Redesigning a nanobody against methionine-tRNA ligase

The starting design is a 125-residue nanobody that sits, mainly through CDR2 and CDR3, on methionine-tRNA ligase (possibly just one domain) from a Candidatus Kaiserbacteria bacterium.

Target: MEQEKKDLITLEDFKKVDLRIGTIRTAELVPNTDKLLRLLVDLGEEEPRQIIAGIAPFIPDPATLVGTQCVFVANMAPRELRGLVSSGMLLAARTKDGVFAFLRPTAELPVGTRLT

Starting binder: QVQLQESGGGLVQAGGSLRLSCAASGRTDEIEAIGWFRQAPGKEREFVATIYLYLDLTYYTDSVKGRFTISRDNAKNTVYLQMNSLKPDDTAVYYCAALTDFDSDSLDPKEYAYWGQGTQVTVSS

Backbone model:
């Protein structure tokens, strides 16, 4: 499948996206779904957030995610997935050949560190 | 915008076969999965089968496992539902639908952003 080009954005547009380093505190399969994990994510706020991610097929054991730092979009509008509220988005990459990867910092950072 | 067009429906005797096609056009690079759903008169739309396009990962509802096969061609703009050993209970309008959100569950019809118009499958005894 050929990728279509996306329109250019301004720096002002890019700055609307709140990207942060978060630590996954829990990760559980969502029952009766084909790929949903329920994550509790520490973004340096008063309480961890619930974020639903469609990554279960790529993660044989969700427990391996616990304690890892990843990149999250912190200002996604909350949305409901299978009756669960998701208040953010985990960033990940995949290739057409089936390689799947998270984006991680090269060094451990304070939880909630904002990306620029 | 994604547009979906079903074809291949019709009348068939019990035990027979049909092949449904779902042709996708528009921004097809945004499609994560194509699902087939069906709706019999007086019933809610139910999940039949899905294929994730970049992994060829497939899921089927229990009542069609072993009888139905979802696949796609190399161009990846058309998804097929091969329906074998058809039963009268398979009679329904069949819809294809496109899932564009990576974080959505493919089994839930509410998660699909784009729908075809449907094609009637009638299985006579």
């Amino acid at each position: 499948m050929e990728q279509e080009k996306k329109d250019l954005i301004t720096l002002e547009d890019f700055k609307k996206v709140d990207l942060r380093i978060g630590t996954i505190r829990t990760a559980e399969l969502v029952p009766n779904t084909d790929k949903l994990l329920r994550l509790l994510v520490d973004l340096g706020e008063e309480e961890p957030r619930q974020i639903i991610a469609g990554i279960a097929p790529f993660i044989p054991d969700p427990a391996t995610l616990v304690g890892t730092q990843c990149v999250f979009v912190a200002n996604m509008a909350p949305r409901e997935l299978r009756g669960l509220v998701s208040s953010g988005m985990l960033l990940a990459a995949r290739t057409k050949d089936g390689v799947f990867a998270f984006l991680r910092p090269t060094a451990e950072l304070p939880v909630g560190t904002r990306l620029t | 915008q994604v547009q979906l067009q079903e074809s291949g429906g019709g009348l068939v005797q019990a035990g027979g076969s049909l092949r449904l096609s779902c042709a996708a056009s528009g921004r097809t690079d945004e499609i994560e999965a194509i699902g087939w759903f069906r709706q019999a008169p007086g019933k809610e739309r139910e999940f039949v089968a899905t294929i994730y396009l970049y992994l060829d990962l497939t899921y089927y509802t229990d009542s069609v496992k072993g009888r139905f096969t979802i696949s796609r061609d190399n161009a990846k703009n058309t998804v097929y539902l091969q329906m074998n050993s058809l039963k009268p209970d398979d009679t329904a309008v069949y819809y294809c639908a496109a899932l564009t959100d990576f974080d959505s569950d493919s089994l839930d019809p509410k998660e699909y952003a784009y729908w075809g118009q449907g094609t009637q499958v009638t299985v006579s005894s």

All structures and outcomes here come from computation, not experiment. Numbering is sequential along each chain, without an antibody scheme, and residues are the binder's unless labelled as the target's.

CDR2 lies against target Asp34, Lys35, Pro57, Phe58 and Arg94. CDR3 sets Phe102 against target Phe58 and pairs aspartates with target Arg79 and Arg82. Each round alters the current lead, initially this design.

Q: Thr28 has no steady contact, Tyr52 hydrogen-bonds to target Asp34, and Asp105 salt-bridges target Arg82. Is the predicted effect of p.Thr28Asp/p.Tyr52Asp/p.Asp105Asn on affinity positive, negative or null?

A: Strongly negative. The binder cannot be placed with confidence. Putting an acid near target Asp34 and neutralising a salt bridge could both hurt.

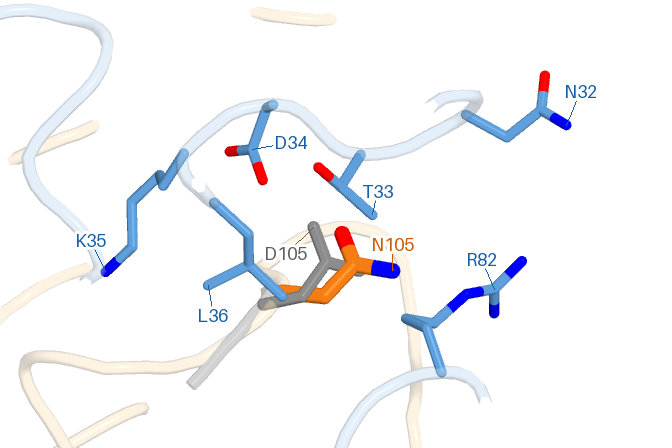
The p.Asp105Asn change near target Asp34 and Arg82, with the old side chain gray, the new one orange and target residues blue. The close-ups each come from a single predicted structure, whose polar contacts are dashed; the text counts only contacts that most of the models share.

Q: Phe102 rests against target Gly54, Ile55, Phe58 and Arg94. Would p.Phe102Ile be a gain or a loss for modelled binding?

A: A loss. Ile102 keeps a backbone hydrogen bond to target Lys35, but of those four partners only the arginine remains. Isoleucine probably gives up the ring's reach without offering anything in exchange.

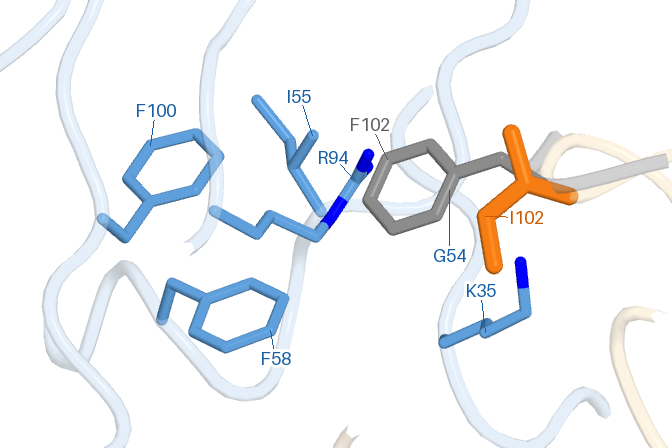
The p.Phe102Ile change near target Lys35, Phe58 and Arg94.

Q: Leu55 leans on target Phe58. Is the binder predicted to be worse after p.Leu55Gly?

A: No, better, and this becomes the current lead. Gly55 forms a backbone-to-backbone hydrogen bond with target Lys96, although Asp108 loses its salt bridge to target Arg82. Glycine's small size and flexibility may let the main chains meet.

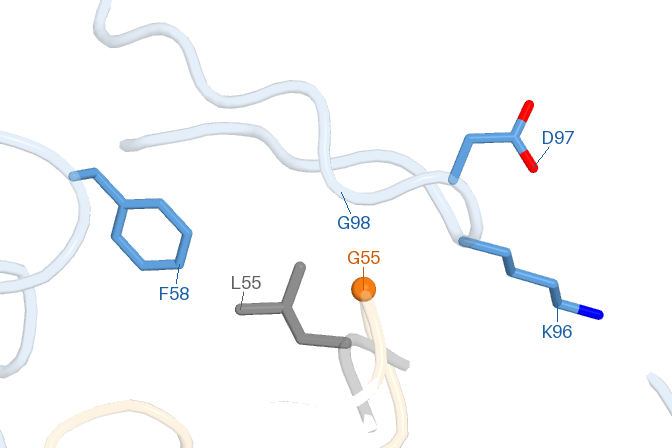
The p.Leu55Gly change near target Phe58 and Lys96.

Q: Arg27 now salt-bridges target Glu4, Tyr54 hydrogen-bonds to target Lys35 and touches target Phe58 and Arg94, and Asp108 meets target Arg82. What's the verdict on p.Arg27Lys/p.Tyr54Leu/p.Asp108Tyr?

A: Unfavourable, with much weaker predicted binding. Lys27 only grazes target Glu4, and Leu54 trades target Lys35 and Phe58 for target Lys96. A hydrogen bond from Tyr108 to target Arg82 apparently cannot compensate.

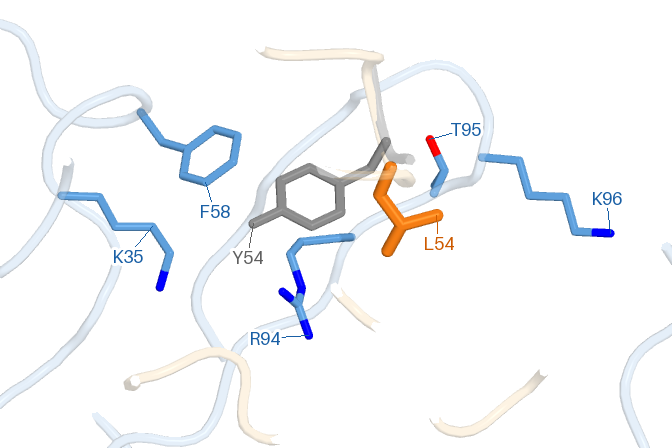
The p.Tyr54Leu change near target Lys35, Phe58 and Arg94.

Q: Glu30 has no lasting partner, while Gly55 and Asp103 bond to the target backbone at Lys96 and Gly54 respectively. Is binding expected to improve with p.Glu30Lys/p.Gly55Trp/p.Asp103Gln?

A: No, it is expected to weaken. Lys30 stays unengaged, and Gln103 adds a bond to target Leu90. Trp55 spreads over target Phe58, Arg94 and Gly98 through Phe100, but loses the backbone bond and may displace Tyr54, whose packing disappears.

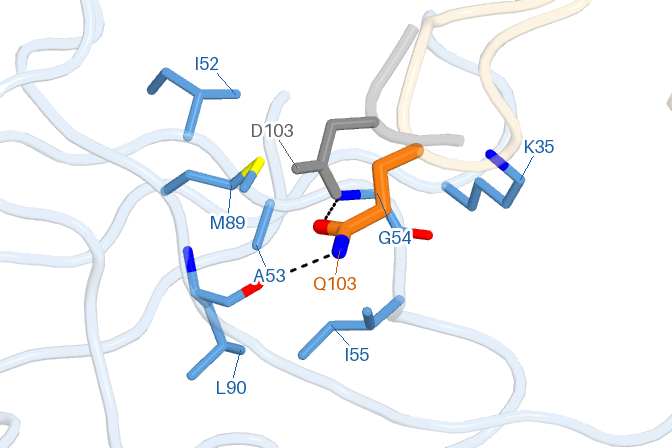
The p.Asp103Gln change near target Gly54 and Leu90.

Q: Tyr59 bonds to the backbone of target Asp34, Asp101 salt-bridges target Arg79, and Asp108 touches target Arg82. Is the computed effect of p.Tyr59Lys/p.Asp101Trp/p.Asp108Thr positive, negative or null?

A: Negative. Lys59 hardly reaches target Asp34, and Trp101 swaps its salt bridge for packing against target Met76 and Arg79. Those losses may outweigh new links from Thr108 to target Arg82 and Glu111 to target Arg79.

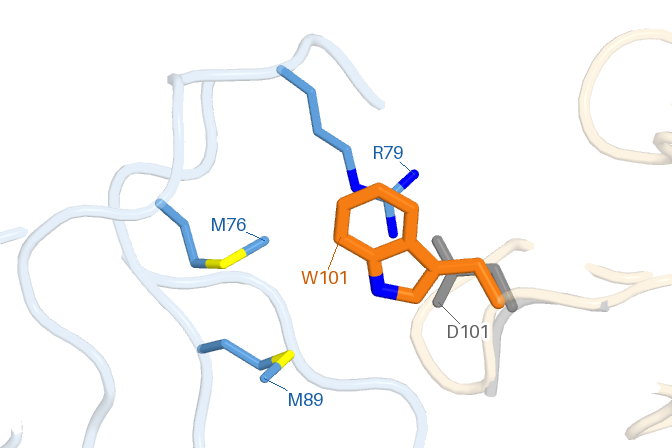
The p.Asp101Trp change near target Met76 and Arg79.

Q: Asp29 sits beside the like-charged target Glu4, while Tyr59 and Ser106 hydrogen-bond to target Asp34. Would p.Asp29Phe/p.Tyr59Phe/p.Ser106Asn be a gain or a loss?

A: A predicted gain, and all three carry forward. Phe29 lies against target Glu4 and Lys6, and Phe59 against target Asp34 and Lys35. Asn106 bonds to target Asp34, Tyr52 no longer does, and Glu111 pairs with target Arg79. Relieving repulsion at position 29 may help, though no change is isolated.

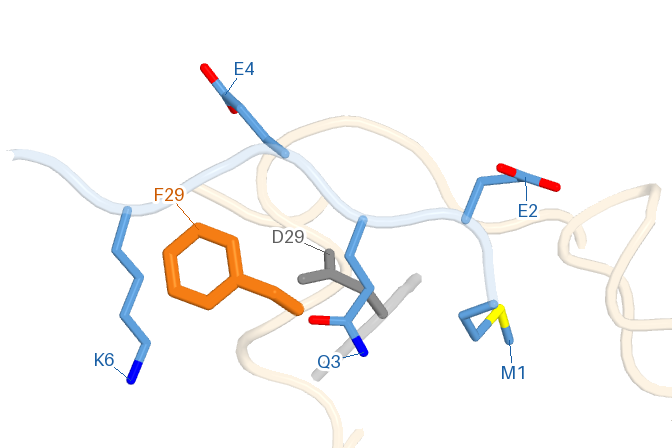
The p.Asp29Phe change near target Glu4 and Lys6.

Q: Leu107 only brushes target Asn32, Thr33, Asp34 and Arg82. Is the binder worse than the current lead after p.Leu107Arg?

A: No, it is predicted to bind better, and the change stays. Arg107 forms a salt bridge with target Asp34, and Asn106 nestles against the same residue. Turning a loose contact into a charge pair probably explains the gain.

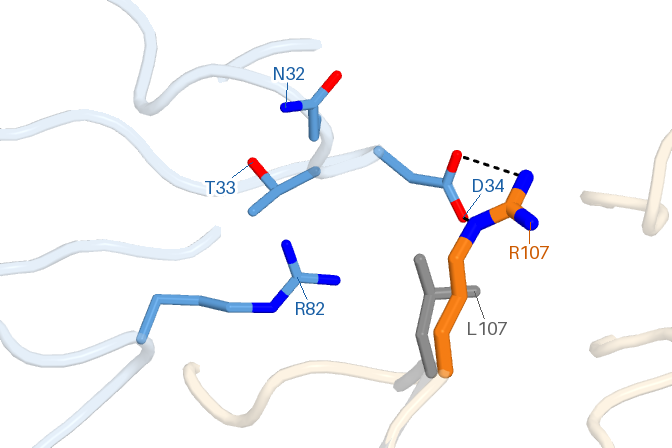
The p.Leu107Arg change near target Asp34 and Arg82.

Q: Leu57 touches target Pro57 and Phe58, Phe102 touches target Lys35, Phe58 and Arg94, and Arg107 pairs with target Asp34. What's the verdict on p.Leu57Asn/p.Phe102Val/p.Arg107Glu?

A: Unfavourable, with far weaker modelled binding. Asn57 makes scant contact, Val102 keeps only its backbone bond, and Glu107 pairs with target Arg82 instead. Asn106 also lets go of target Asp34. Lost packing and a looser hold on that aspartate likely both contribute.

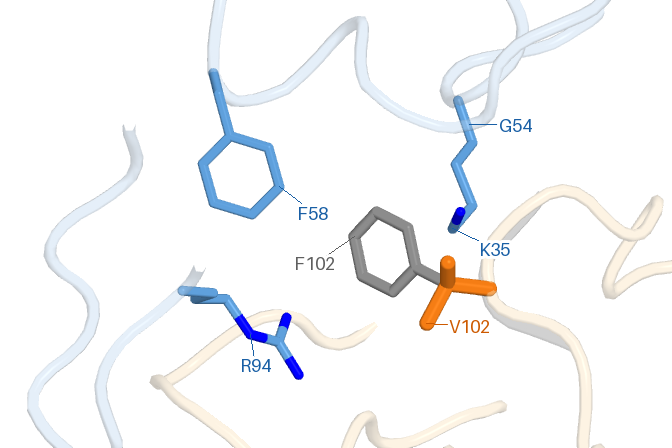
The p.Phe102Val change near target Lys35, Phe58 and Arg94.

Q: Leu53 skims target Lys96, Tyr54 rests on target Arg94, and Gly55 bonds to target Lys96. Does predicted binding improve with p.Leu53Lys/p.Tyr54Trp/p.Gly55Tyr?

A: No, it worsens. Lys53 and Trp54 reach target Met1, Trp54 also meets target Lys96, and Tyr55 hydrogen-bonds to target Arg94. Again a large residue at 55 comes with loss of the backbone bond, a plausible cause.

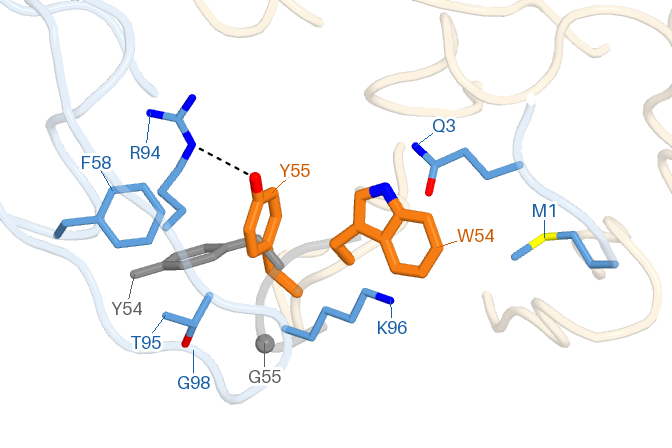
The p.Tyr54Trp/p.Gly55Tyr changes near target Met1, Arg94 and Lys96.

Q: Tyr52 lies along target Lys35. Is the expected effect of p.Tyr52Phe on affinity positive, negative or null?

A: Essentially null, so Tyr52 stays. Phe52 makes the same contact, though Phe59 slips off that lysine. The hydroxyl, no longer bonded to target Asp34, seems dispensable.

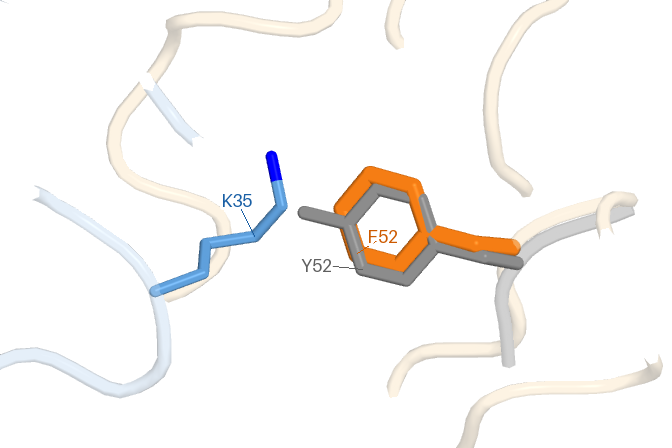
The p.Tyr52Phe change near target Lys35.

Q: Arg107 holds target Asp34 in a salt bridge. Would p.Arg107Trp be a gain or a loss?

A: A computed loss. Trp107 hydrogen-bonds to target Asp34, but the charge pair goes, as does Asn106's packing there. A neutral donor appears to be a poor substitute for a positive charge.

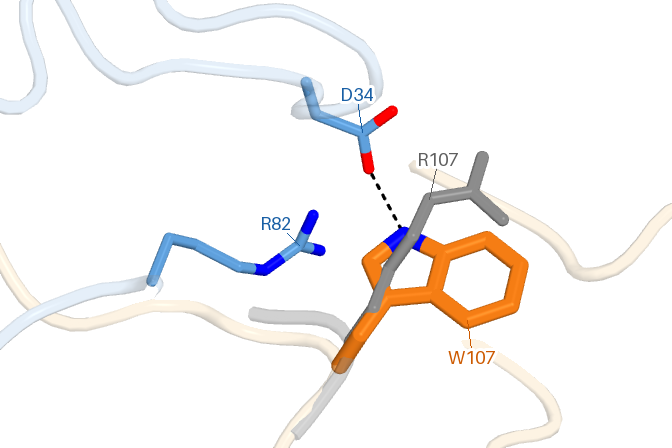
The p.Arg107Trp change near target Asp34 and Arg82.

Q: Asp103 touches target Ala53 and bonds to the backbone of target Gly54. Is the binder predicted to be worse after p.Asp103Arg?

A: Yes, far worse. Arg103 bonds to target Gly54 through its own backbone and reaches target Met89 and Leu90, but Gly55, Ser104 and Asn106 lose hydrogen bonds to target Lys96, Arg79 and Asp34 respectively. The long, positive side chain may unsettle the wider interface.

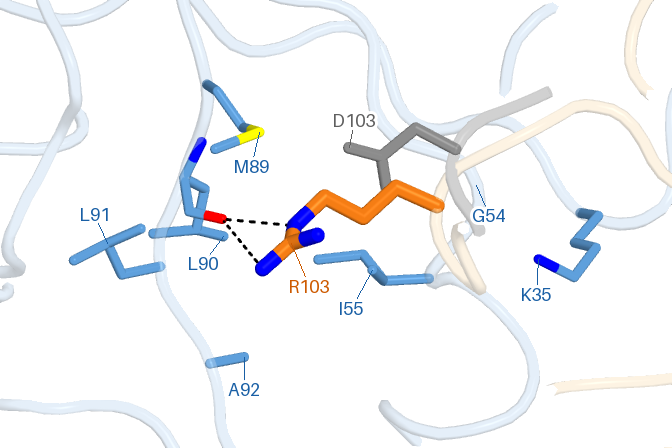
The p.Asp103Arg change near target Gly54, Met89 and Leu90.

Q: Leu53 makes only glancing contact with target Lys96. What's the verdict on p.Leu53Thr?

A: Neutral. Predicted binding is about the same, and the current lead stands. Thr53 is just as marginal, so presumably neither side chain contributes much.

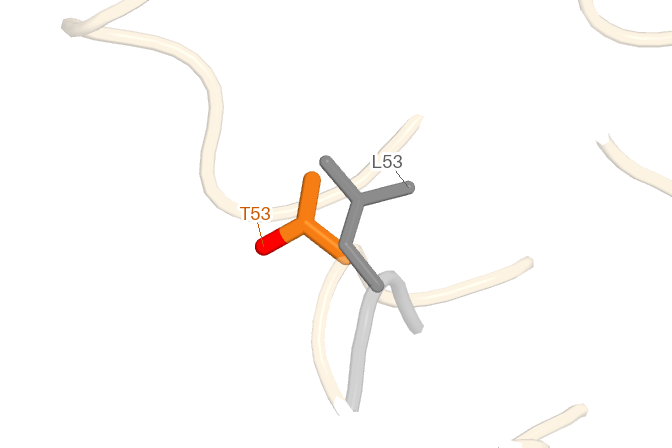
The p.Leu53Thr change, with no target residue close enough to draw.

Q: Leu53 grazes target Lys96, Asp101 salt-bridges target Arg79, and Phe102 sits against target Lys35, Phe58 and Arg94. Is modelled binding better with p.Leu53Trp/p.Asp101Asn/p.Phe102Asp?

A: Yes, better, and all three are kept. Trp53 covers target Arg94, Thr95 and Lys96, while Asn101 nearly loses target Arg79. Asp102 salt-bridges target Lys35 and Arg94, and Tyr54 gains hydrogen bonds to both. Unlike isoleucine or valine, aspartate may repay the missing ring with charge pairing, though Trp53 could account for the gain instead.

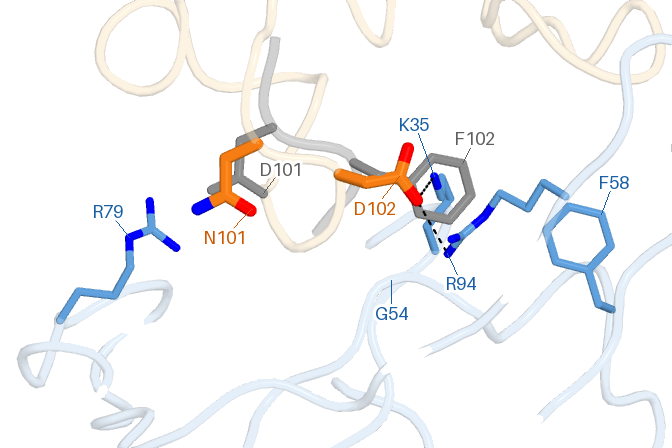
The p.Asp101Asn/p.Phe102Asp changes near target Lys35, Arg79 and Arg94.

Q: Tyr54 bonds to target Lys35 and Arg94, Phe59 touches target Asp34 and Lys35, and Asp105 pairs with target Arg82. Is the predicted effect of p.Tyr54Lys/p.Phe59Tyr/p.Asp105Asn positive, negative or null?

A: Strongly negative, with no reliable bound arrangement to inspect. Lys54 would face two positive residues, which may repel it. Both rounds containing p.Asp105Asn end this way, casting suspicion on that change without isolating it.

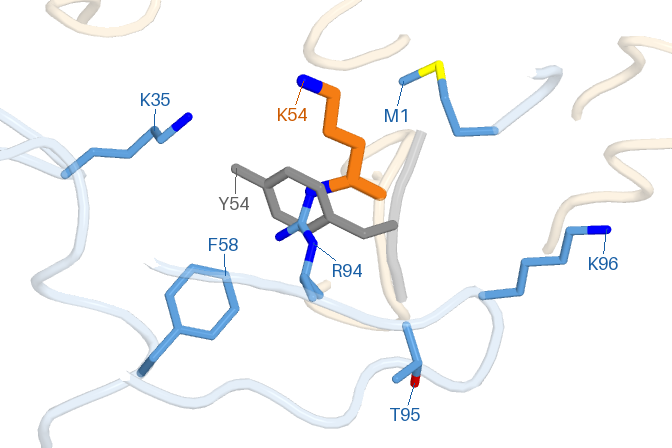
The p.Tyr54Lys change near target Lys35, Phe58 and Arg94.

The best design overall carries p.Asp29Phe/p.Leu53Trp/p.Leu55Gly/p.Tyr59Phe/p.Asp101Asn/p.Phe102Asp/p.Ser106Asn/p.Leu107Arg. It is predicted to bind far better than the start, with a confidently modelled interface.

Final binder: QVQLQESGGGLVQAGGSLRLSCAASGRTFEIEAIGWFRQAPGKEREFVATIYWYGDLTFYTDSVKGRFTISRDNAKNTVYLQMNSLKPDDTAVYYCAALTNDDSDNRDPKEYAYWGQGTQVTVSS

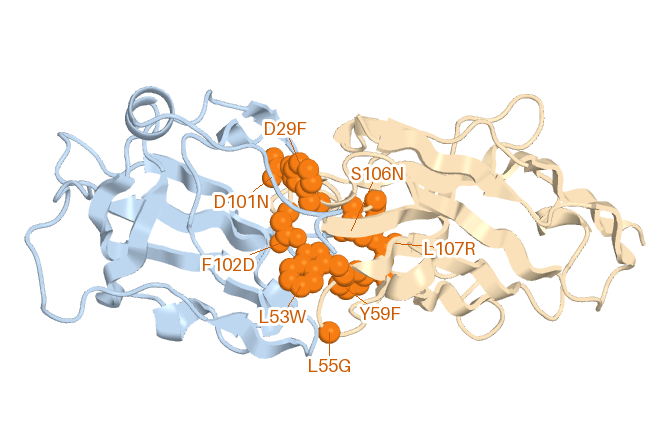
The final complex, with the target pale blue, the binder pale orange and side chains that differ from the start as orange spheres.

The predictions favour matching this target's charges site by site. The clearest case is arginine at 107 opposite target Asp34, with Asn106 bonding alongside. The basic residues take acids: Asp102 for target Lys35 and Arg94, Asp105 for target Arg82, and Glu111 for target Arg79. They also favour glycine at 55 and aspartate at 103, both bonded to the target's backbone. Tyrosine at 54 supplies packing and hydrogen bonds together, while aromatics at 29, 53 and 59 lie against the surface, though these were only tested in combinations. Position 52 accepts tyrosine or phenylalanine.

Single changes argue against isoleucine at 102, tryptophan at 107 and especially arginine at 103. Combined changes suggest, less firmly, avoiding bulk at 55, replacement of Tyr54 and loss of the charge at 105. In these models, new contacts seldom pay when they displace the hydrogen bonds and charge pairs already in place.